Ranking variants of a minibinder against a bacterial MmcQ/YjbR protein

The target is a bacterial MmcQ/YjbR family DNA-binding protein.

Target sequence: MTATKALTIDQLDTLCAALPGATRSIKWEVDLVWSVGGKMFVVYCTLGPERGRLSFKVDTDRFLELSDQPGMMAAPYMARAFWICVSEPERYASRTLAEHVRHSYTLVRSRLSKRMQASLPDA

Starting binder sequence: SKLKRMILDIVDEMMKQANIMLLGVDAGLEAAGGKDKSLLRIKKTLEDMFQPLMDYVLAADDADDDDN

Folding the sequences together gives this model.
């Protein structure tokens, strides 16, 4: 059943598989990670008390604002890289979370070397 | 570079093992009512490992190897 709030693993996978050059992995035993050019742009916790939490990179000038939103916080251990963790994903429309994930992909892709970016498929 | 890739693999493995250890420590703390000082110290040490390891993973230094 497709949810209108939060993102399920299937929704996240469908979204990320459509992003040029995105690759899927399981990291650190429990985290579903999508990466572009070897750099992760979204982390989804699959197990444990944090199951369902979604993390992504945001613009540096929006980090403090977003970290103060209800059900959002600075991503643990990732604040220096300006990552936000959505601790209560059910507060947010699926399309809003998807927009954050797409933007994180764009931010991460833009910081890859020019050679790496040229090797990726066009959108 | 090949060396940078090998270091990233080691760092990923370290974080994986730290998470596995944390799951066991948290289960032990729950069983002990959250009061075992040695388990709390171990938990703190494992959590403190993540920051420098994650900093390495998230650094954009791959561009330095690709600056040819």
């Amino acid at each position: 059943m497709t949810a209108t709030k939060a993102l399920t693993i299937d929704q996240l996978d469908t979204l990320c598989a459509a992003l040029p050059g995105a690759t899927r992995s399981i990291k650190w035993e429990v985290d579903l990670v999508w990466s572009v050019g070897g750099k992760m742009f979204v982390v989804y916790c699959t197990l444990g008390p944090e199951r369902g939490r979604l993390s992504f990179k945001v613009d540096t000038d929006r980090f403090l604002e977003l970290s103060d939103q209800p059900g959002m916080m600075a991503a643990p251990y990732m604040a220096r890289a300006f990552w936000i963790c959505v601790s209560e994903p059910e507060r947010y429309a699926s399309r809003t979370l998807a927009e954050h994930v797409r933007h994180s992909y764009t931010l991460v892709r833009s910081r890859l070397s020019k050679r790496m970016q040229a090797s990726l498929p066009d959108a | 570079s090949k060396l940078k890739r090998m270091i990233l693999d080691i760092v990923d493995e370290m974080m994986k093992q730290a998470n596995i250890m944390l799951l066991g420590v948290d289960a032990g703390l729950e069983a002990a009512g959250g009061k075992d000082k040695s388990l709390l110290r171990i938990k703190k040490t494992l959590e403190d490992m993540f920051q420098p390891l994650m900093d390495y993973v998230l650094a954009a230094d791959d561009a330095d190897d690709d600056d040819n």

All structures and binding effects described here come from computer models, and none is measured.

The first variant is D26H/L58V. On the binder, D26 in helix 1 has no steady partner, while L58 in helix 2 rests against target M40, M78, A81 and W83. The variant is predicted to bind more strongly than the start, and becomes the current lead. H26 reaches target P49, and V58 keeps only M78. The new contact with proline may help, but the two mutations are not tested apart.

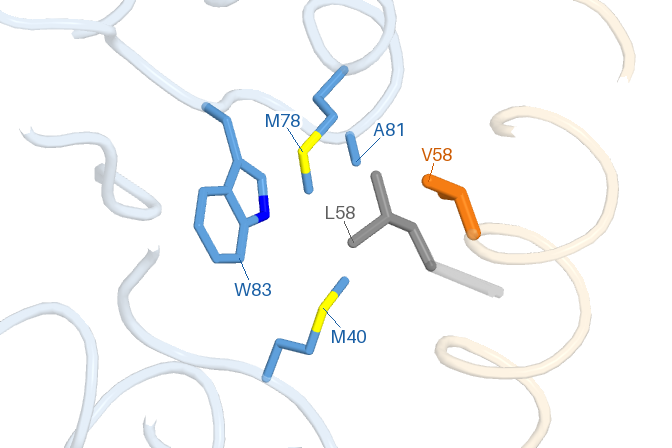
Binder L58V beside target M40, M78, A81 and W83, with the old side chain gray, the new one orange and target residues blue. In every panel, a dashed line is a polar contact in that particular model; the text counts only contacts that most of the models share.

L23M/D61N changes binder L23, which touches target L47, and D61, which hydrogen-bonds with target K39 and M40. With both made, the modelled grip is about as tight as the current lead's, so neither is kept. M23 only grazes target E29 and L47. N61 retains the bond to the M40 backbone, which apparently does not require a charge.

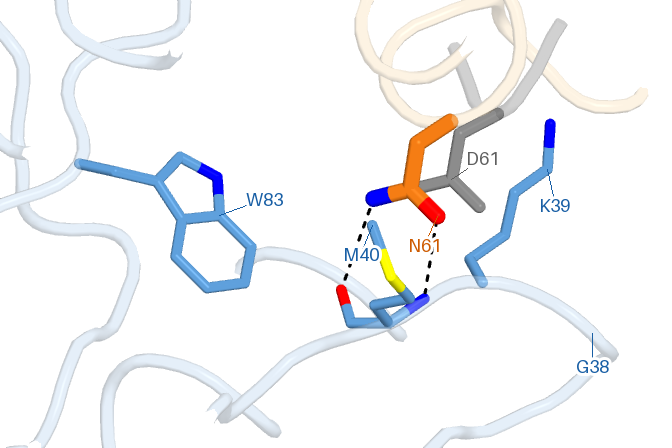
Binder D61N with target G38, K39, M40 and W83.

D62L replaces an aspartate that lightly brushes target K39, K57 and A81. It is expected to leave affinity intact and is not adopted. Leucine skims the same residues and target R111, probably burying too little surface to matter.

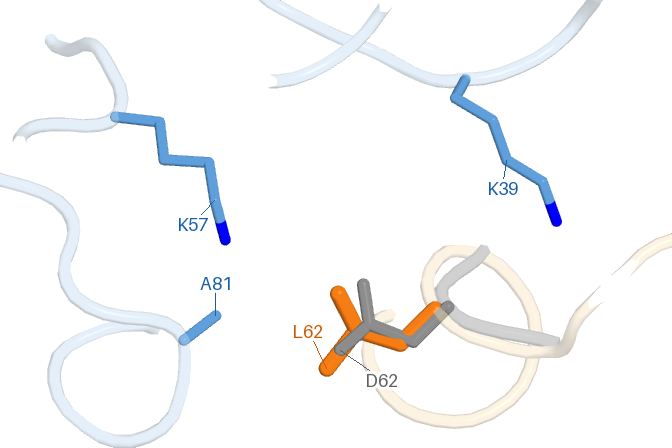
Binder D62L with target K39, K57 and A81.

K16L removes a helix 1 lysine that lies against target W28 and E29. Predicted affinity falls sharply. The model cannot place this variant reliably, so its contacts are unknown. One possibility is that a position beside acidic E29 favors a positive charge, which leucine lacks.

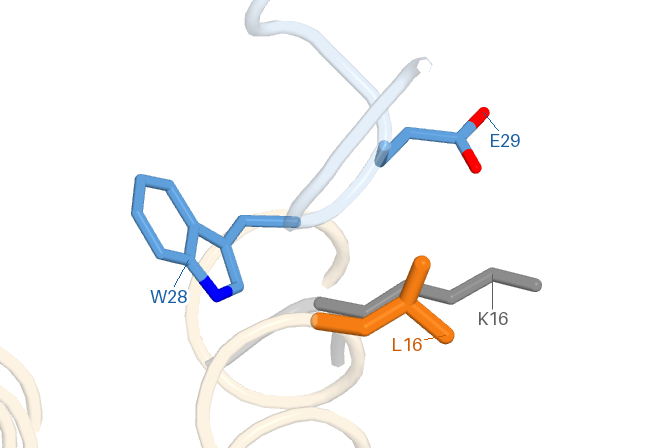
Binder K16L with target W28 and E29.

N19V/D66Q alters binder N19, which hydrogen-bonds to the backbone of target W28 and touches V30, and D66, a loop residue with no steady partner. In the models, this variant seems to bind less strongly than the current lead. V19 still meets V30, but its side chain cannot form hydrogen bonds, a likely cost.

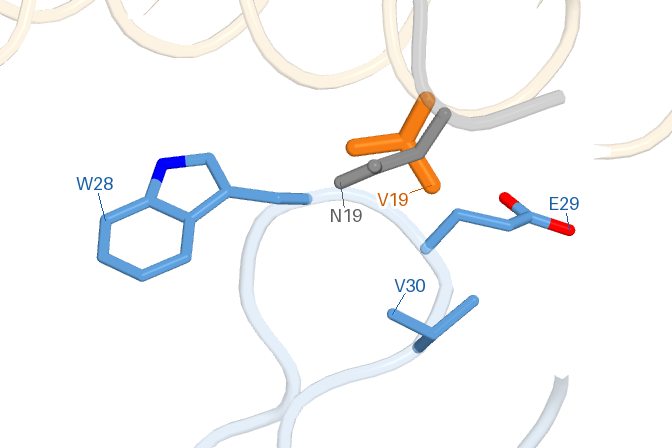
Binder N19V with target W28, E29 and V30.

D61E lengthens the acidic residue that hydrogen-bonds with target K39 and M40. Once it is made, the binder is predicted to grip more tightly, and this becomes the current lead. E61 lies against both residues without those bonds in this model, while binder Q51 regains a hydrogen bond to the backbone of target Y77. The extra methylene may let helix 2 sit more comfortably.

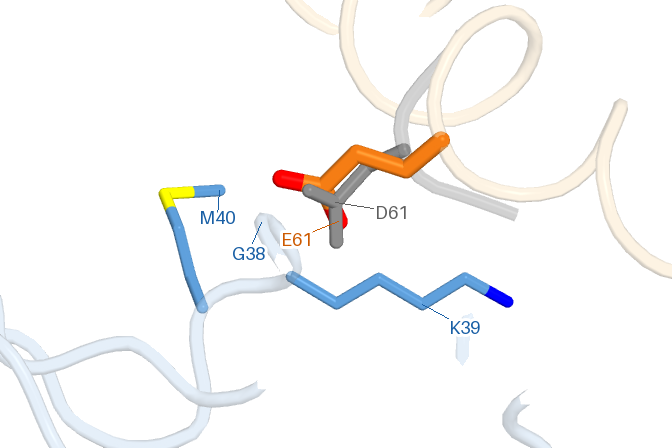
Binder D61E with target G38, K39 and M40.

V58L restores leucine where valine now only grazes target M78 and A81. It is expected to raise affinity and is carried forward. L58 settles against M78, suggesting that the longer hydrophobic side chain closes a gap. It also hints that the first variant's gain came from D26H.

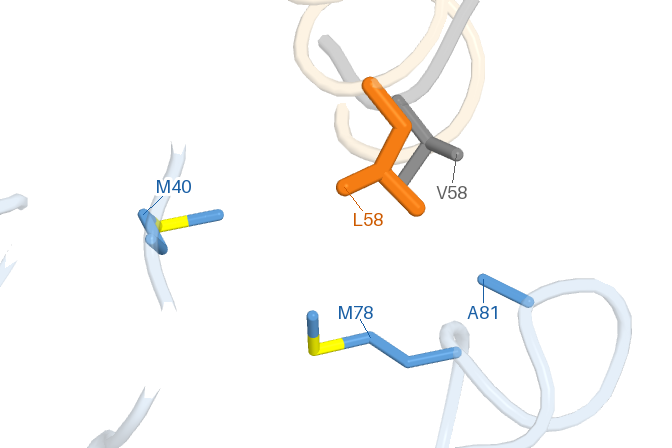
Binder V58L with target M40, M78 and A81.

In M15K/K16R/A60S, the old M15 touches target W28, K16 touches target W28 and E29, and A60 has no lasting contact. Predicted affinity goes down. K15 and R16 both stay against W28, R16 adds a salt bridge to E29, and S60 remains unengaged. Trading hydrophobic methionine for a charge beside the tryptophan may outweigh the bridge, though M15K is not tested alone.

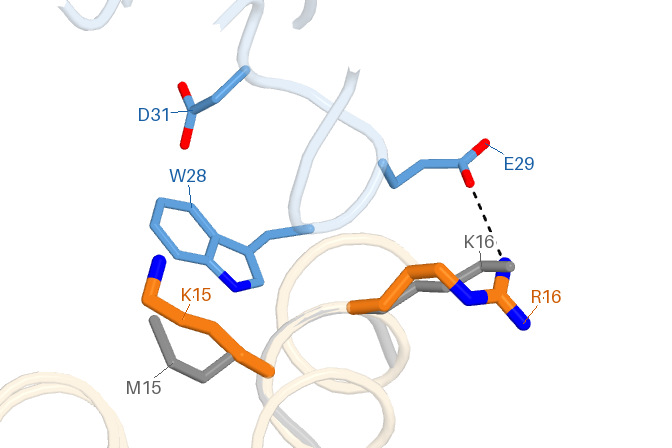
Binder K16R and M15K with target W28, E29 and D31.

K16R/P52V changes the lysine beside target W28 and E29 together with a helix 2 proline that has no steady partner. The variant is modelled as binding far less strongly than the current lead. The binder shifts, R16 touches only W28, and binder N19, D62 and D65 lose contacts with target V30, K39 and L112, respectively. Proline often bends a helix, so replacing it may alter a shape the interface depends on.

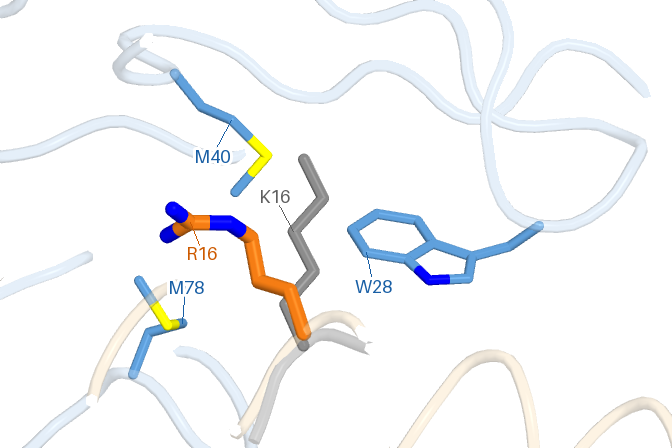
Binder K16R with target W28, M40 and M78, the old binder overlaid on the new pose.

D12H replaces an aspartate that both touches and hydrogen-bonds to target W28. With this change, the predicted grip is about as tight as before, and the current lead stands. Histidine makes both interactions too, which probably explains the even trade.

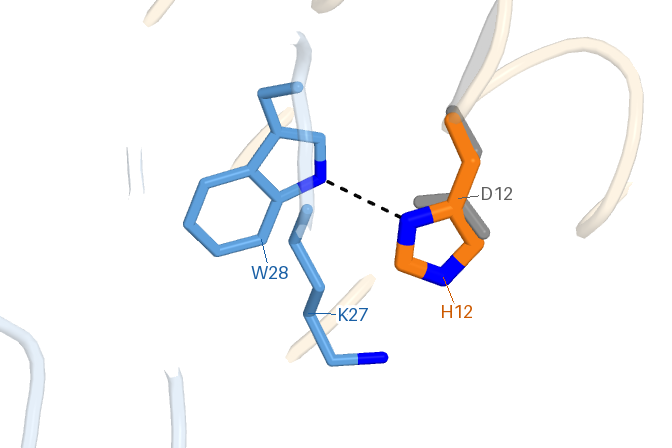
Binder D12H with target K27 and W28.

D12S/L58Y/D66Y changes that same aspartate, the leucine against target M78, and the loop residue now brushing target R115. The combination is expected to lower affinity greatly. S12 scarcely reaches target W28, Y58 meets M78 and A81, and Y66 finds target R111. Binder Q51 loses its hydrogen bond to target Y77, and binder D55 its salt bridge to target R80. Serine may be too short, and tyrosine at 58 bulky enough to disturb its neighbors, but their effects cannot be separated.

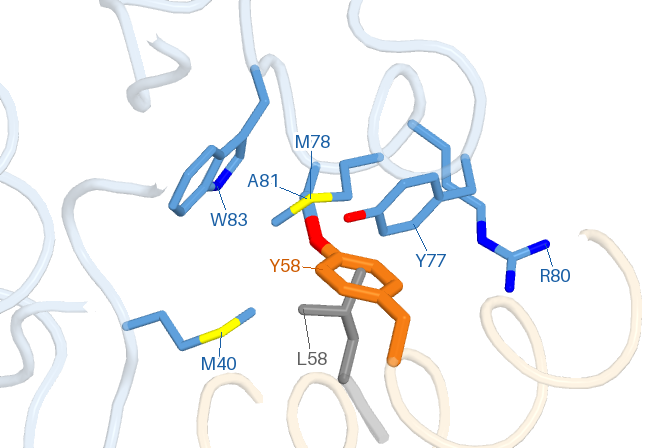
Binder L58Y with target M40, Y77, M78, R80, A81 and W83.

K16R now comes alone, at the lysine touching target W28 and E29. Predicted affinity stays about the same, and the current lead is unchanged. Arginine keeps both contacts and forms a salt bridge with E29, perhaps worth little in competition with water. The earlier losses with K16R therefore probably involve its companion mutations.

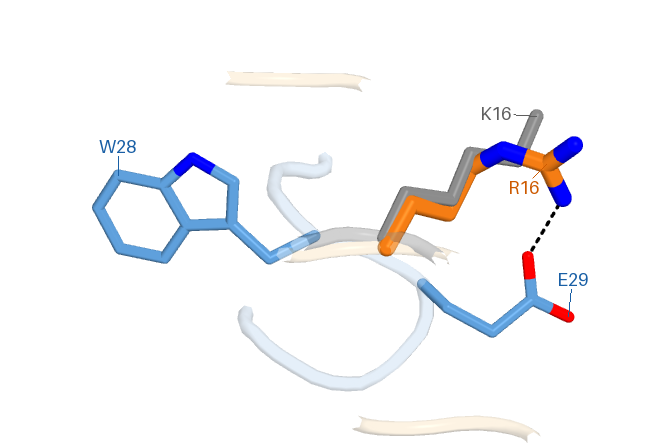
Binder K16R with target W28 and E29.

D66Q neutralizes the loop aspartate that brushes target R115. The variant is computed to bind about as strongly as the current lead and is set aside. Q66 holds no steady contact. This tolerance points to N19V as the likelier cause of the N19V/D66Q loss.

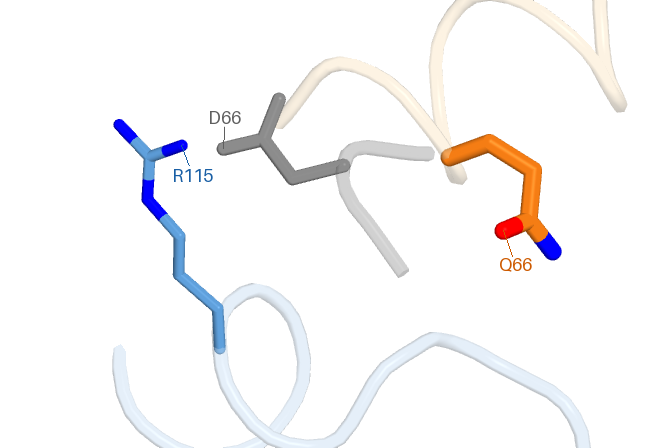
Binder D66Q with target R115.

D12H/K16R/A18I combines the two mutations facing target W28 and E29 with one at binder A18, which has no steady partner. Once all three are made, the binder is expected to grip more tightly, and this becomes the current lead. H12 keeps the hydrogen bond to W28, R16 bridges to E29, and I18 does not engage the target. Since D12H and K16R are each neutral alone, contacts do not explain the gain. I18 might stabilize the binder itself, or small effects may add up.

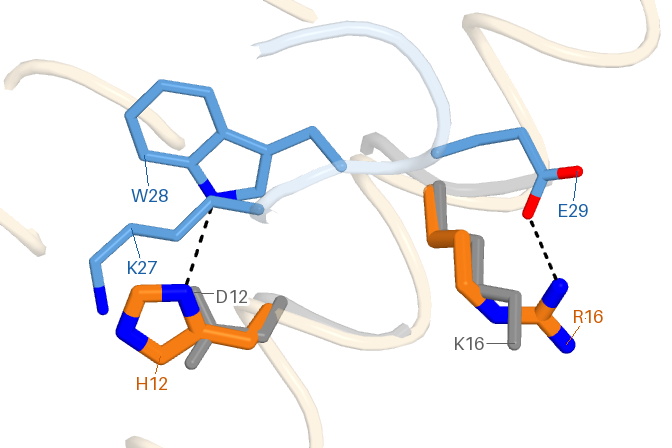
Binder K16R and D12H with target K27, W28 and E29.

D66R reverses the charge of a loop residue with no lasting contact in the current lead. It is expected to leave affinity much the same and is not kept. R66 finds no partner either, so charge seems to matter little here.

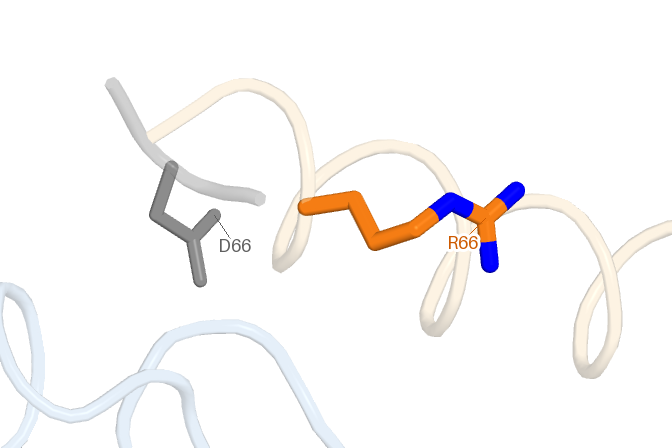
Binder D66R, the old binder overlaid on the new pose, with no target residue near enough to draw.

E61D shortens the glutamate that rests on target K39 and M40 and, in the current lead, hydrogen-bonds to the M40 backbone. Predicted affinity drops. D61 touches K39 and makes a backbone hydrogen bond with it, but loses M40, and binder D62 loses its salt bridge to K39. Together with the D61E result, this suggests that reach matters, since the charge is identical.

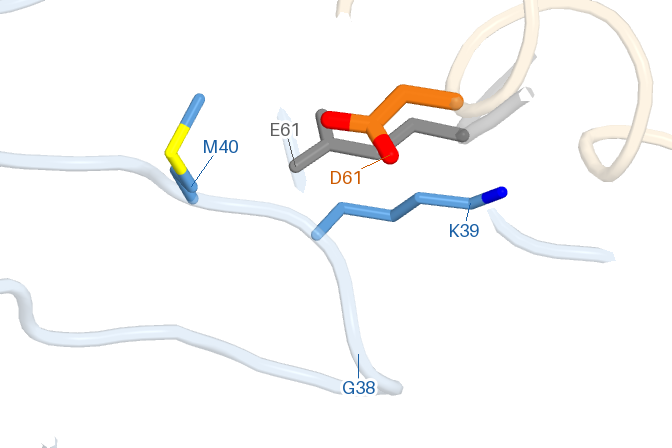
Binder E61D with target G38, K39 and M40.

N19E/D55L/D66L replaces the asparagine engaging target W28 and V30, an aspartate grazing target Y77, and the unengaged loop aspartate. The models suggest much weaker binding than the current lead's. E19 touches W28 but loses the backbone hydrogen bond and sits near target D31, while the leucines add no contacts. Glutamate cannot donate a hydrogen bond as asparagine does, and D31 should repel it, making N19E the likeliest cause.

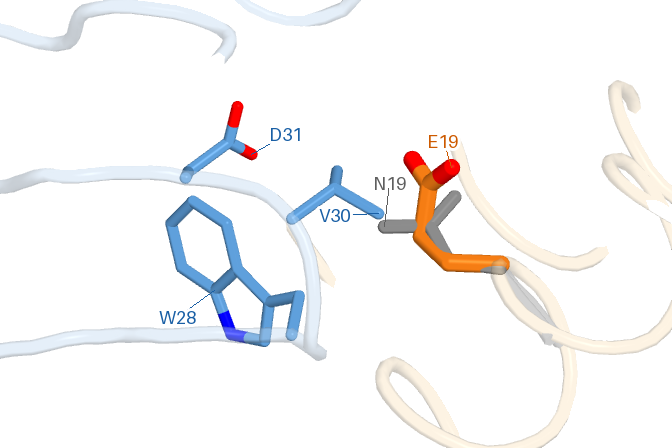
Binder N19E with target W28, V30 and D31.

H26S shrinks the residue lying against target P49. After this change, the modelled grip is about equally tight, so histidine stays. Serine still touches P49, suggesting that the contact does not need a ring.

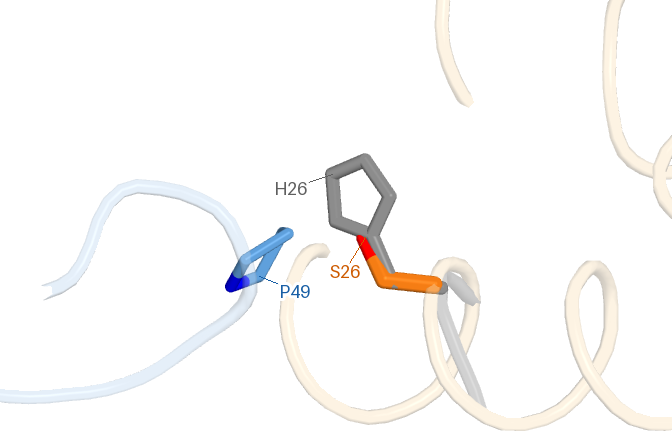
Binder H26S with target P49.

R16E/V57Y/D67Y changes the arginine bridging to target E29, a valine grazing target M40, and a loop aspartate with no steady partner. It is expected to lower affinity and is dropped. Binder Y57 meets target K27, W28 and M40 and hydrogen-bonds to K27, while Y67 stays unengaged. However, E16 puts a negative charge beside E29, and binder E61 no longer rests on M40. Repulsion, perhaps with crowding, may outweigh the added contacts.

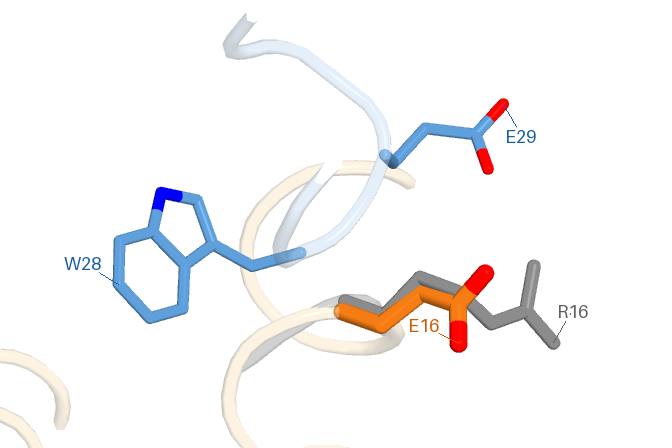
Binder R16E with target W28 and E29.

The best design overall is the one reached with D12H/K16R/A18I. It differs from the start by D12H/K16R/A18I/D26H/D61E and is predicted to bind far more strongly, with a confidently modelled interface.

Final binder sequence: SKLKRMILDIVHEMMRQINIMLLGVHAGLEAAGGKDKSLLRIKKTLEDMFQPLMDYVLAAEDADDDDN

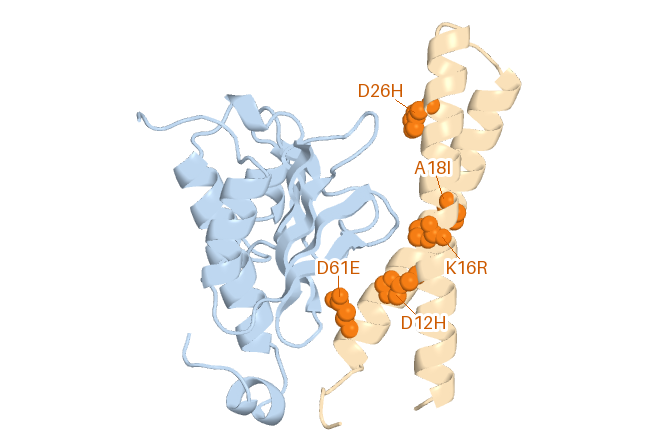
The final complex, with the target pale blue, the binder pale orange and side chains that differ from the start as orange spheres.

The predictions favor a binder whose helix 1 surrounds target W28, E29 and V30. That means histidine or aspartate at 12 to hydrogen-bond with W28, hydrophobic methionine at 15, lysine or arginine at 16 beside E29, and asparagine at 19 for the W28 backbone. Binder I20 and L23 extend this surface, and either histidine or serine at 26 reaches target P49. Isoleucine at 18 is supported only in combination with H12 and R16.

On helix 2, binder F50, Q51 and M54, none of them varied, cover target Y77. The models prefer leucine at 58 against target M78 and glutamate at 61 against target K39 and M40, with binder D62 offering an apparently dispensable salt bridge. Loop position 66 tolerates either charge or none. The predictions argue against leucine at 16 and shorter side chains at 58 or 61. Less certainly, because they come in combinations, they also disfavor acids at 16 or 19, valine at 19, lysine at 15, serine at 12, tyrosine at 58 and the loss of binder P52.